Reading a helical minibinder against a RelE/ParE family toxin, one design at a time

The target is a type II toxin-antitoxin system RelE/ParE family toxin from unclassified Parabacteroides, a small protein of helices and strands. In its natural setting, a toxin of this kind is held in check by a partner antitoxin.

Target sequence: MEERRIIWLPRAIEDVEEHCAFLAEVNEKRAEELFNLFFSVTDILISHPYIGAKESFLLDFSACYRYLVVWNNYKIIYEVTKEVIFIHTVWDCRKNPLEITVL

The binder is a 75-residue minibinder with three helices. The starting design has no dependable placement on the toxin: the model cannot settle how it sits, so its contacts cannot be read.

Starting binder sequence: LARWLEELAERAERLKDRLAEQSATDPDGPHYFAFARAVLRLIERAKRRSKTSPRVIRFRPKFLSRILRYFERQL

Modelled complex:
């Protein structure tokens, strides 16, 4: 059985760059650690696609959305399909959760 | 620093071209192509902002290079 592939959607990559660049203004070393965590944590999904909690704000979509949390601040919203795991957004939990979008 | 961003843009353009060829045979090809375009947009944004913030100047190219490397390894 083939493993699922991870596809980072454009919004998710933009979010990662924005969060890490913001942090780099005050702490470049921590920004590099955060960057590595975003990718290492999402790579775990290849083997454990359902490890994240279900995302209730997106339940009115037909897709299966789940999330992982990094540093208690960042929610990585992902979608599990038969062949692919889509990384949709990386949300900073200090923002309004109703502004989370998927593309 | 500008030279590094141009080198990154060239890498991203080559990746985009490879993904365009692969999208004809991979049903998820359009998503990979959209990813490459997003990276190019981030590089262009970094070029504009590199003229205004010295601390961010070093971080953004390094970060974008690692994103490209990560994606290149998955192909």

Every structure and every binding outcome here is computed by a predictive model; nothing has been measured at the bench, and whether any of these proteins really binds is unknown. Each design below changes the template, meaning the best design so far. Changes are carried forward only when predicted binding improves.

Problem: The first design is R41K + L42K, two neighbouring changes in the binder's helix 2. If it were adopted, would it be worth keeping for binding purposes?

Solution: No, predicted binding declines with it, and the template stays as it was. Neither version has a placement clear enough to show contacts. R41K preserves positive charge, while L42K replaces a greasy side chain with a charged one, so the second change may be the costlier, but the two are not tested apart.

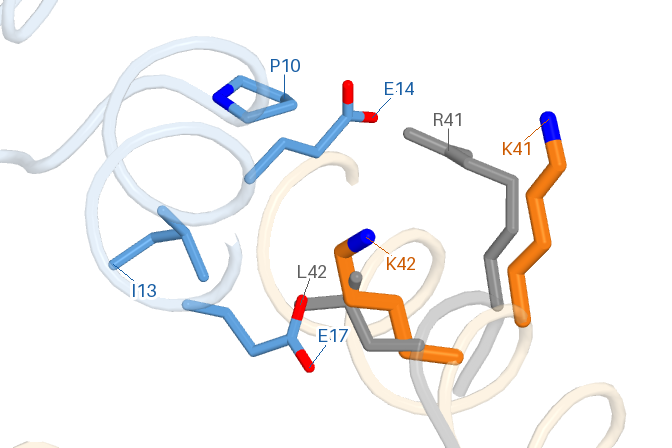
Close-up of R41K + L42K, old side chains gray and new ones orange, with target residues Pro10, Ile13, Glu14 and Glu17 in blue. These views use one predicted model apiece and draw its polar contacts as dashes; the discussion ignores those that don't recur across predictions.

Problem: The next design is R55K, near the start of the binder's helix 3. Which direction does binding move?

Solution: Upward, by prediction, and Lys55 joins the template. Arg55 had no readable contacts; Lys55 lies lightly against the target's Ala24, Glu25, Val26 and Glu28. A positive side chain suits the two glutamates, but arginine is positive too, so charge alone does not explain the gain.

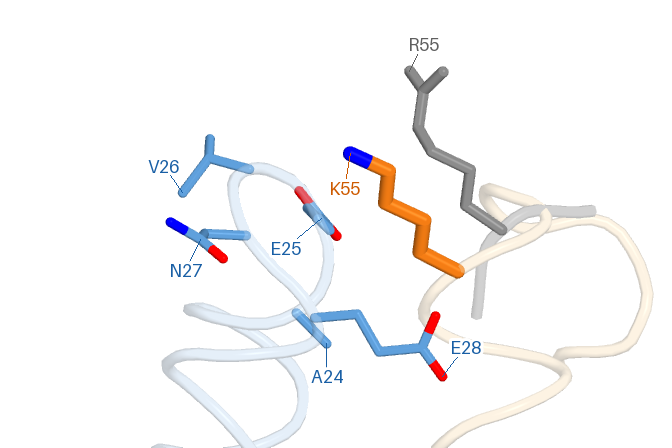
Close-up of R55K with target residues Ala24, Glu25, Val26, Asn27 and Glu28.

Problem: This design is F59E, one change in helix 3 of the binder. Categorise it: affinity-enhancing, affinity-reducing, or affinity-neutral.

Solution: Affinity-reducing, as predicted, so Phe59 stays. In the template, Phe59 rests against the target's Cys20, Ala21, Ala24, Ala31 and Glu32. With Glu59 the model finds no reliable placement. The likely reason is that a negative side chain suits neither the greasy part of this patch nor its glutamate.

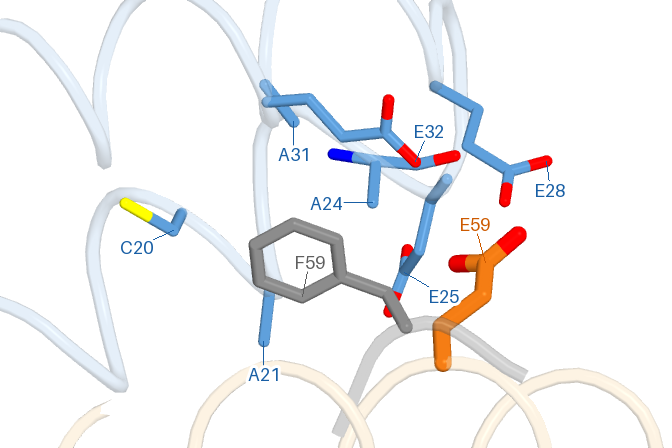
Close-up of F59E with target residues Cys20, Ala21, Ala24, Glu25, Glu28, Ala31 and Glu32.

Problem: Now L42V in helix 2 is combined with V56K + K62A in helix 3. Would this variant bind the target less well than the template?

Solution: Yes, far less well by prediction, and none of the three is kept. Leu42 touches the target's Glu14 and Glu17, Val56 sits on Ala21, Ala24 and Glu25, and Lys62 forms salt bridges with Glu28 and Glu32. All of this disappears with the reliable pose. V56K puts a charge beside two alanines, which may hurt, but the changes cannot be separated.

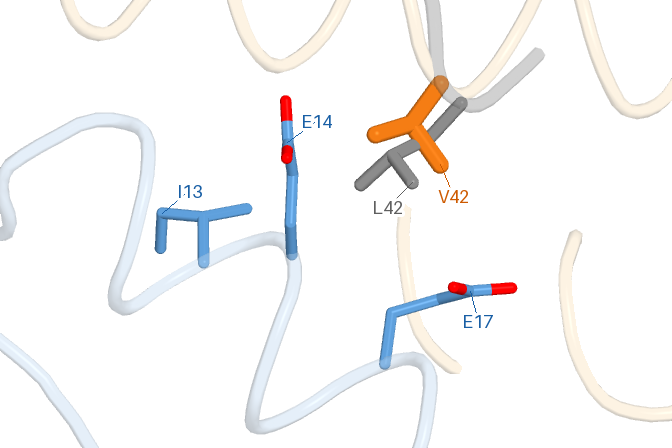
Close-up of L42V with target residues Ile13, Glu14 and Glu17.

Problem: The next design is D28Y + F35W + R60Y, in a loop, helix 2 and helix 3 of the binder. Tell me whether it affects how the binder binds the target.

Solution: It seems to: predicted binding improves, and all three changes are carried forward. Asp28 had a salt bridge with the target's Arg5 and touched Ile7. Tyr28 covers Arg5, Ile7, Val84 and Phe86 and hydrogen-bonds to Glu83. Trp35 keeps Ile13 and adds Trp8, while Tyr60 trades a salt bridge with Glu17 for a hydrogen bond. Broader aromatic contact is a plausible reason, shared among the three.

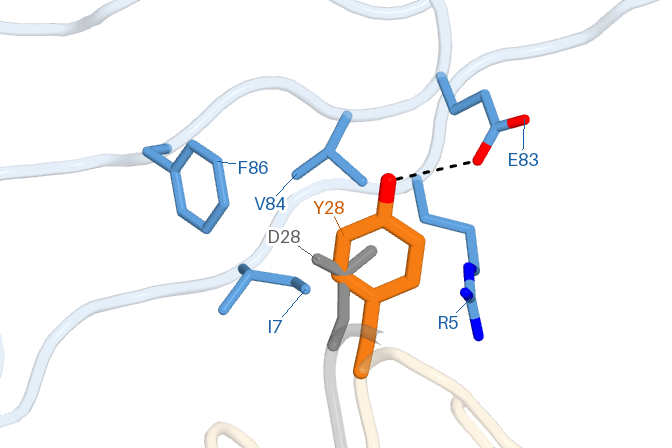
Close-up of D28Y with target residues Arg5, Ile7, Glu83, Val84 and Phe86.

Problem: This design is H31E + Y32F + L42V in helix 2, plus Y70S in helix 3. Would you expect it to help this binder engage the target?

Solution: Yes, it should help, by prediction, and all four join the template. Yet the changed positions mostly lose contact. Glu31 keeps the target's Ile7 but not Phe86; Phe32 still covers Arg5 and Ile7 without the hydrogen bond to Arg5; Val42 stays on Glu17; Ser70 keeps Phe39 but gives up Trp8. Small gains appear elsewhere, such as Ala38 and Ile67 reaching Ile13, but the contacts do not clearly explain the improvement.

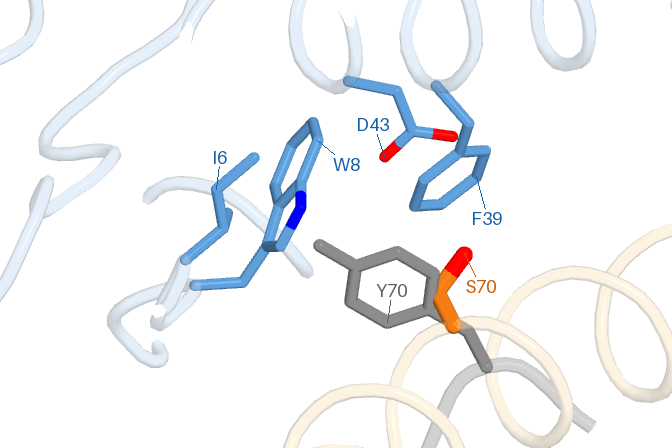
Close-up of Y70S with target residues Ile6, Trp8, Phe39 and Asp43.

Problem: Three arginines in the binder's helix 3 change together: R58Q + R66W + R73V. If this design were adopted, would it be worth keeping for binding purposes?

Solution: No, predicted binding declines steeply, and the arginines stay. In the template, Arg58 forms a salt bridge with the target's Glu28, while Arg66 and Arg73 both pair with Asp43. Gln58 still touches Glu28 and Trp66 still covers Phe35 and Phe39, but Val73 has no lasting contact. Losing three positive charges at once, opposite acidic residues, is the likely cause.

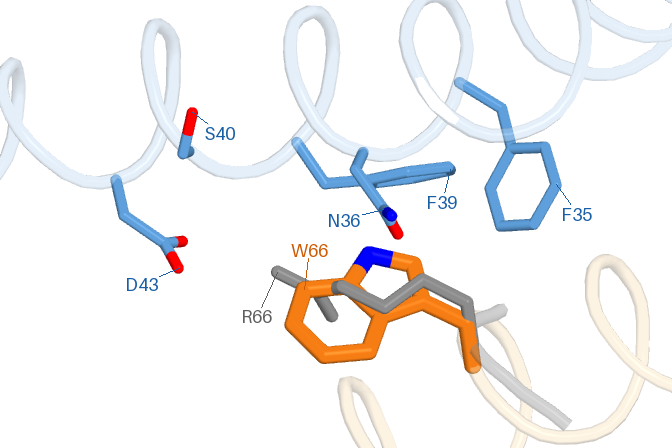
Close-up of R66W with target residues Phe35, Asn36, Phe39, Ser40 and Asp43.

Problem: The next design is Y28F, a single change in the binder's loop. Which direction does binding move?

Solution: Nowhere; the prediction stays about flat, and Tyr28 remains in the template. Phe28 keeps the contacts with the target's Ile7, Glu83, Val84 and Phe86 and loses only the hydrogen bond to Glu83. This suggests that the aromatic ring matters more here than the hydroxyl.

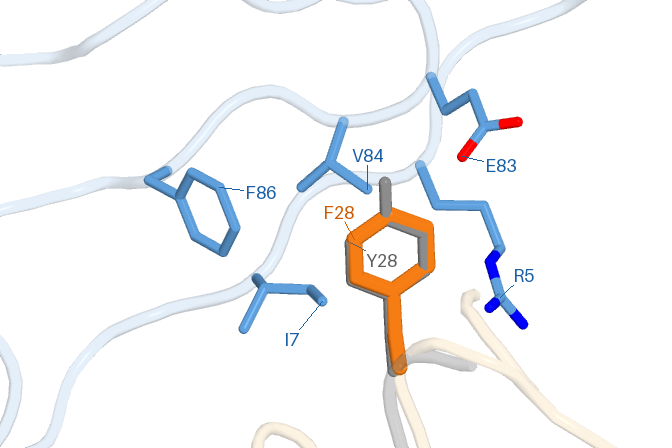
Close-up of Y28F with target residues Arg5, Ile7, Glu83, Val84 and Phe86.

Problem: This design is E6R in helix 1, S50A in helix 2 and Q74N in helix 3, or E6R + S50A + Q74N. Categorise it: affinity-enhancing, affinity-reducing, or affinity-neutral.

Solution: Affinity-enhancing, as predicted, and all three are carried forward. Positions 6 and 50 have no lasting contact with the target before or after. Asn74 keeps what Gln74 had: contact with Arg5 and Ile6, a side-chain hydrogen bond to the backbone of Ile6, and a bond from its own backbone to Arg5. The contacts do not explain the gain.

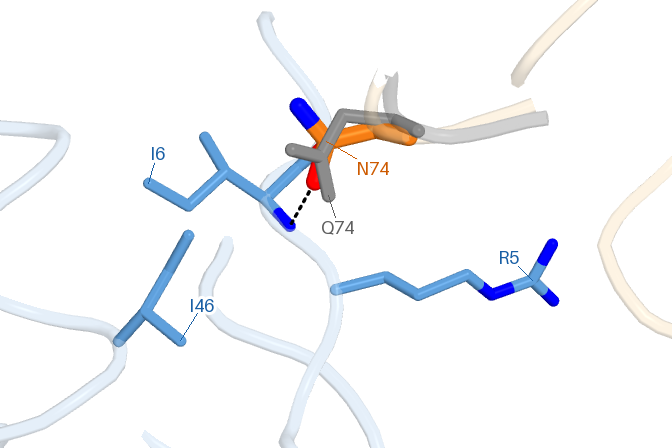
Close-up of Q74N with target residues Arg5, Ile6 and Ile46.

Problem: Y28F returns, now with R66Q in helix 3 and L75A at the binder's end: Y28F + R66Q + L75A. Would this variant bind the target less well than the template?

Solution: No, about as well by prediction, so the template is unchanged. Phe28 again loses only the bond to Glu83. Gln66 stays on the target's Phe35 and Phe39, swapping its salt bridge with Asp43 for a hydrogen bond to Asn36. Ala75 loses a backbone hydrogen bond to Arg5. The new polar link at 66 may help to offset the losses.

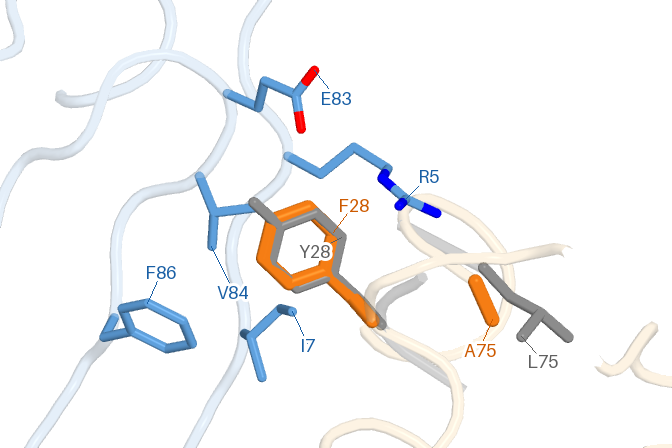
Close-up of Y28F + L75A with target residues Arg5, Ile7, Glu83, Val84 and Phe86.

Problem: The next design is F63K, one change in the binder's helix 3. Tell me whether it affects how the binder binds the target.

Solution: It seems to: predicted binding weakens greatly, and Phe63 stays. Phe63 lies against the target's Val16, Glu17 and Phe35. With Lys63 no reliable pose remains. A charged side chain is probably a poor replacement for an aromatic one between a valine and a phenylalanine, even with a glutamate nearby.

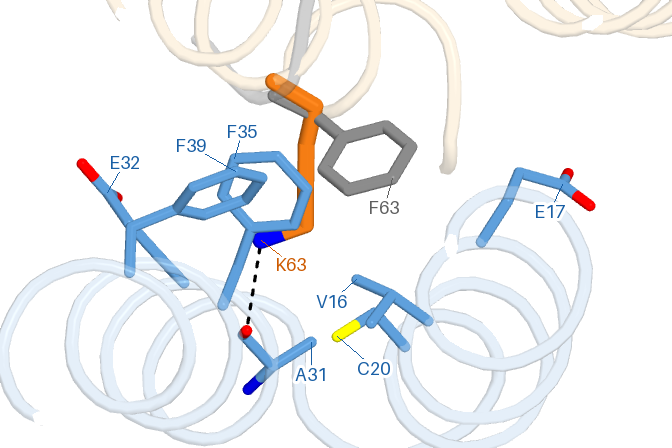
Close-up of F63K with target residues Val16, Glu17, Cys20, Ala31, Glu32, Phe35 and Phe39.

Problem: This design is Y28Q + R45Y + R73F + N74M, spread over the loop, helix 2 and helix 3. Would you expect it to help this binder engage the target?

Solution: No, it should hinder engagement badly, by prediction, and nothing is kept. The template has Tyr28 on the target's Ile7, Glu83, Val84 and Phe86, Arg45 paired with Glu17, Arg73 paired with Asp43, and Asn74 bonded to the backbone of Ile6. The variant has no trustworthy pose. Removing two positive charges that face acids likely contributes, but no single change can be blamed.

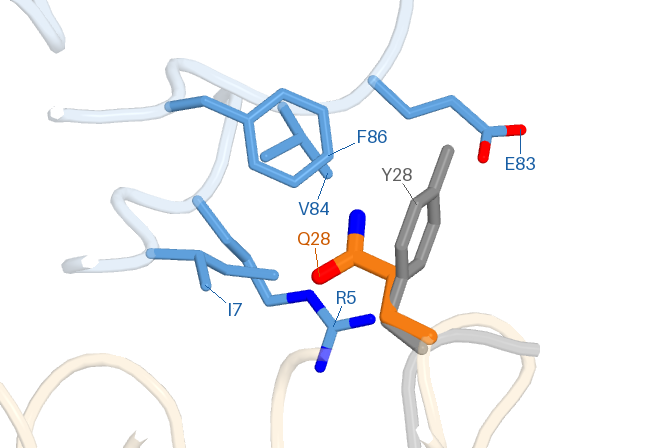
Close-up of Y28Q, the variant laid onto the earlier design's pose, with target residues Arg5, Ile7, Glu83, Val84 and Phe86.

Problem: Next comes R18K + K47N + P61S, one change in each helix of the binder. If it were adopted, would it be worth keeping for binding purposes?

Solution: Yes, predicted binding improves with it, and all three join the template. None of these positions has lasting contact with the target, before or after. Elsewhere, Glu31 regains Phe86, while the backbone hydrogen bonds from Asn74 and Leu75 to Arg5 are lost. The contacts leave the gain unexplained.

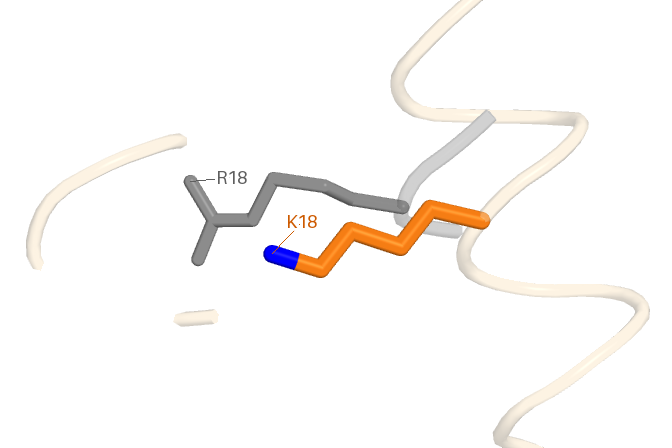
Close-up of R18K, where no target residue is close enough to be drawn.

Problem: This design is K55L + K62E + N74S, all in the binder's helix 3. Which direction does binding move?

Solution: Downward, and by a large predicted margin, so the template holds. Lys55 only grazes the target's Glu25, Lys62 forms a salt bridge with Glu32, and the side chain of Asn74 bonds to the backbone of Ile6. None of this survives in a dependable pose. K62E sets a negative charge near Glu32, a likely source of repulsion, though the three are not tested apart.

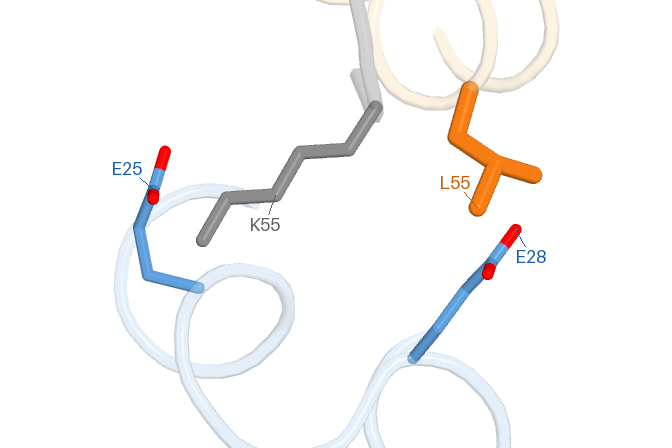
Close-up of K55L, the variant laid onto the earlier design's pose, with target residues Glu25 and Glu28.

Problem: The next design is K62A, a single change in helix 3. Categorise it: affinity-enhancing, affinity-reducing, or affinity-neutral.

Solution: Affinity-neutral, as predicted, and Lys62 stays for now. The salt bridge with the target's Glu32 goes, leaving Ala62 with a faint touch on Glu32 and Phe35. That bridge appears to add little overall in this template.

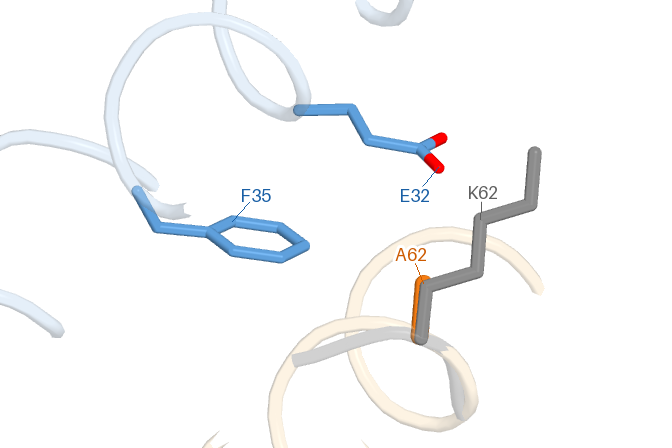
Close-up of K62A with target residues Glu32 and Phe35.

Problem: K62A is tried again on the same template, joined by K16V in the binder's helix 1: K16V + K62A. Would this variant bind the target less well than the template?

Solution: No, it would bind better, by prediction, and both changes are carried forward. Since K62A alone is flat, the gain points to K16V, or to the pairing. Residue 16 has no lasting contact with the target in either form, and Arg58 even loses its salt bridge with Glu28, so the contacts do not show why.

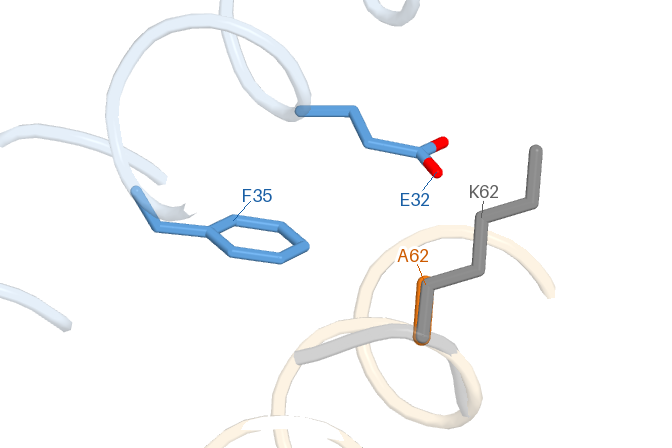
Close-up of K62A, made together with K16V, with target residues Glu32 and Phe35.

Problem: This design is D26V in the loop plus F63Y and R66W in helix 3, or D26V + F63Y + R66W. Tell me whether it affects how the binder binds the target.

Solution: It seems to: predicted binding weakens greatly, and the template is kept. Asp26 forms a salt bridge with the target's Arg5, Phe63 covers Val16, Glu17 and Phe35, and Arg66 pairs with Asp43 while resting on Phe35 and Phe39. The variant has no dependable pose. Losing two charged partnerships together may be the cause, but F63Y cannot be ruled out.

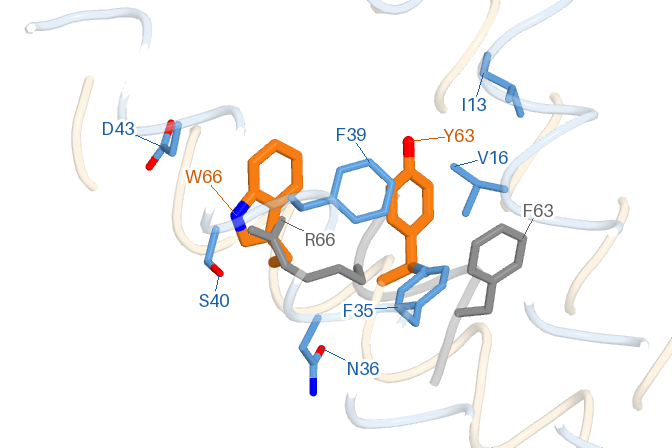
Close-up of F63Y + R66W with target residues Ile13, Val16, Phe35, Asn36, Phe39, Ser40 and Asp43.

Problem: The next design is F32Y + A38V, both in the binder's helix 2. Would you expect it to help this binder engage the target?

Solution: No, it should hinder engagement strongly, by prediction, and neither change is kept. Yet Tyr32 still covers the target's Arg5 and Ile7, and Val38 keeps Pro10 and Ile13 while adding Glu14. Tyr28 loses its bond to Glu83, and Ser70 and Asn74 lose contacts with Phe39 and Ile6. These shifts seem too modest to explain so large a drop.

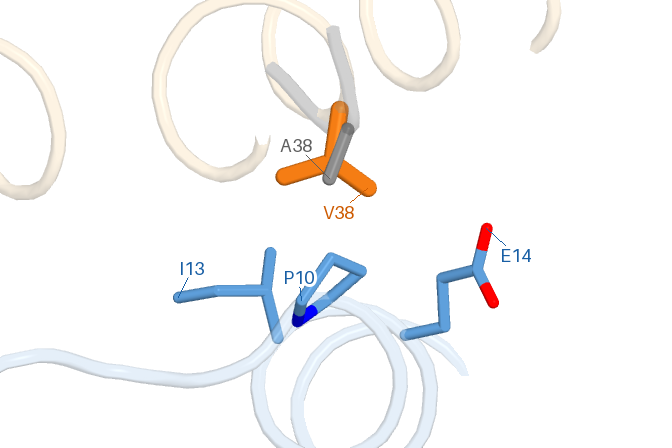
Close-up of A38V with target residues Pro10, Ile13 and Glu14.

The template left standing, with K16V + K62A as its latest changes, is the best design overall. It is predicted to bind far better than the start, and its modelled pose is now a confident one.

Final binder sequence: LARWLRELAERAERLVDKLAEQSATDPYGPEFFAWARAVLRVIERANRRAKTSPKVIRFYSAFLSRILRSFERNL

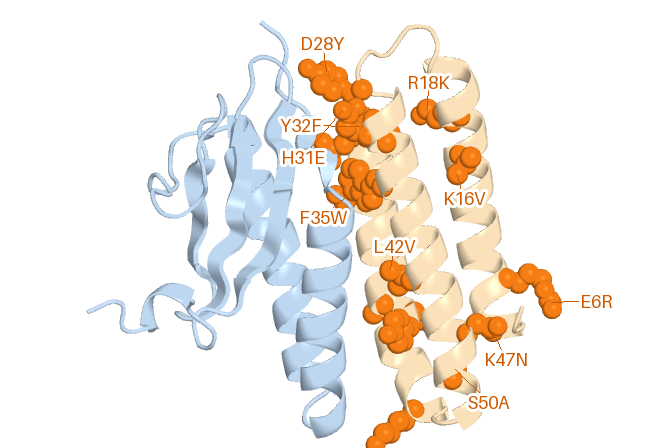
The whole final complex, target pale blue and binder pale orange, with the side chains that differ from the start shown as orange spheres.

What does this target want from a binder? The predictions favor greasy and aromatic side chains at the centre, ringed by charges that answer the toxin's own. Phe59 and Phe63 line the groove formed by Val16, Cys20, Ala21, Ala24, Ala31 and Phe35. Each was replaced alone by a charged residue, and each time predicted binding fell, so charge is best avoided at both.

At the strand edge, position 28 wants an aromatic ring over Ile7, Val84 and Phe86; tyrosine and phenylalanine serve about equally. Phe32 and Trp35 extend this surface over Ile7, Trp8 and Ile13. Small Ala38 fits by Pro10 and Ile13; enlarging it coincided with a large loss, though F32Y came along with it.

Around the rim, positive side chains suit the toxin's acids: Arg41 with Glu14, Arg45 with Glu17, and Arg66 and Arg73 with Asp43. Asp26 does the reverse, answering Arg5. Designs that removed several of these charges together fared far worse, but not every bridge is essential: glutamine at 66 was tolerated in one combination, and Lys62 could become alanine at no predicted cost. A glutamate at 62, facing Glu32, looks unwise, though it was tested only in company. Asn74, bonded to the backbone of Ile6, is worth keeping on similarly shared evidence.

Finally, some predicted gains came with changes that never touch the toxin, at positions 6, 16, 18, 47, 50 and 61. The contacts do not explain them, so they are better treated as leads to test than as rules.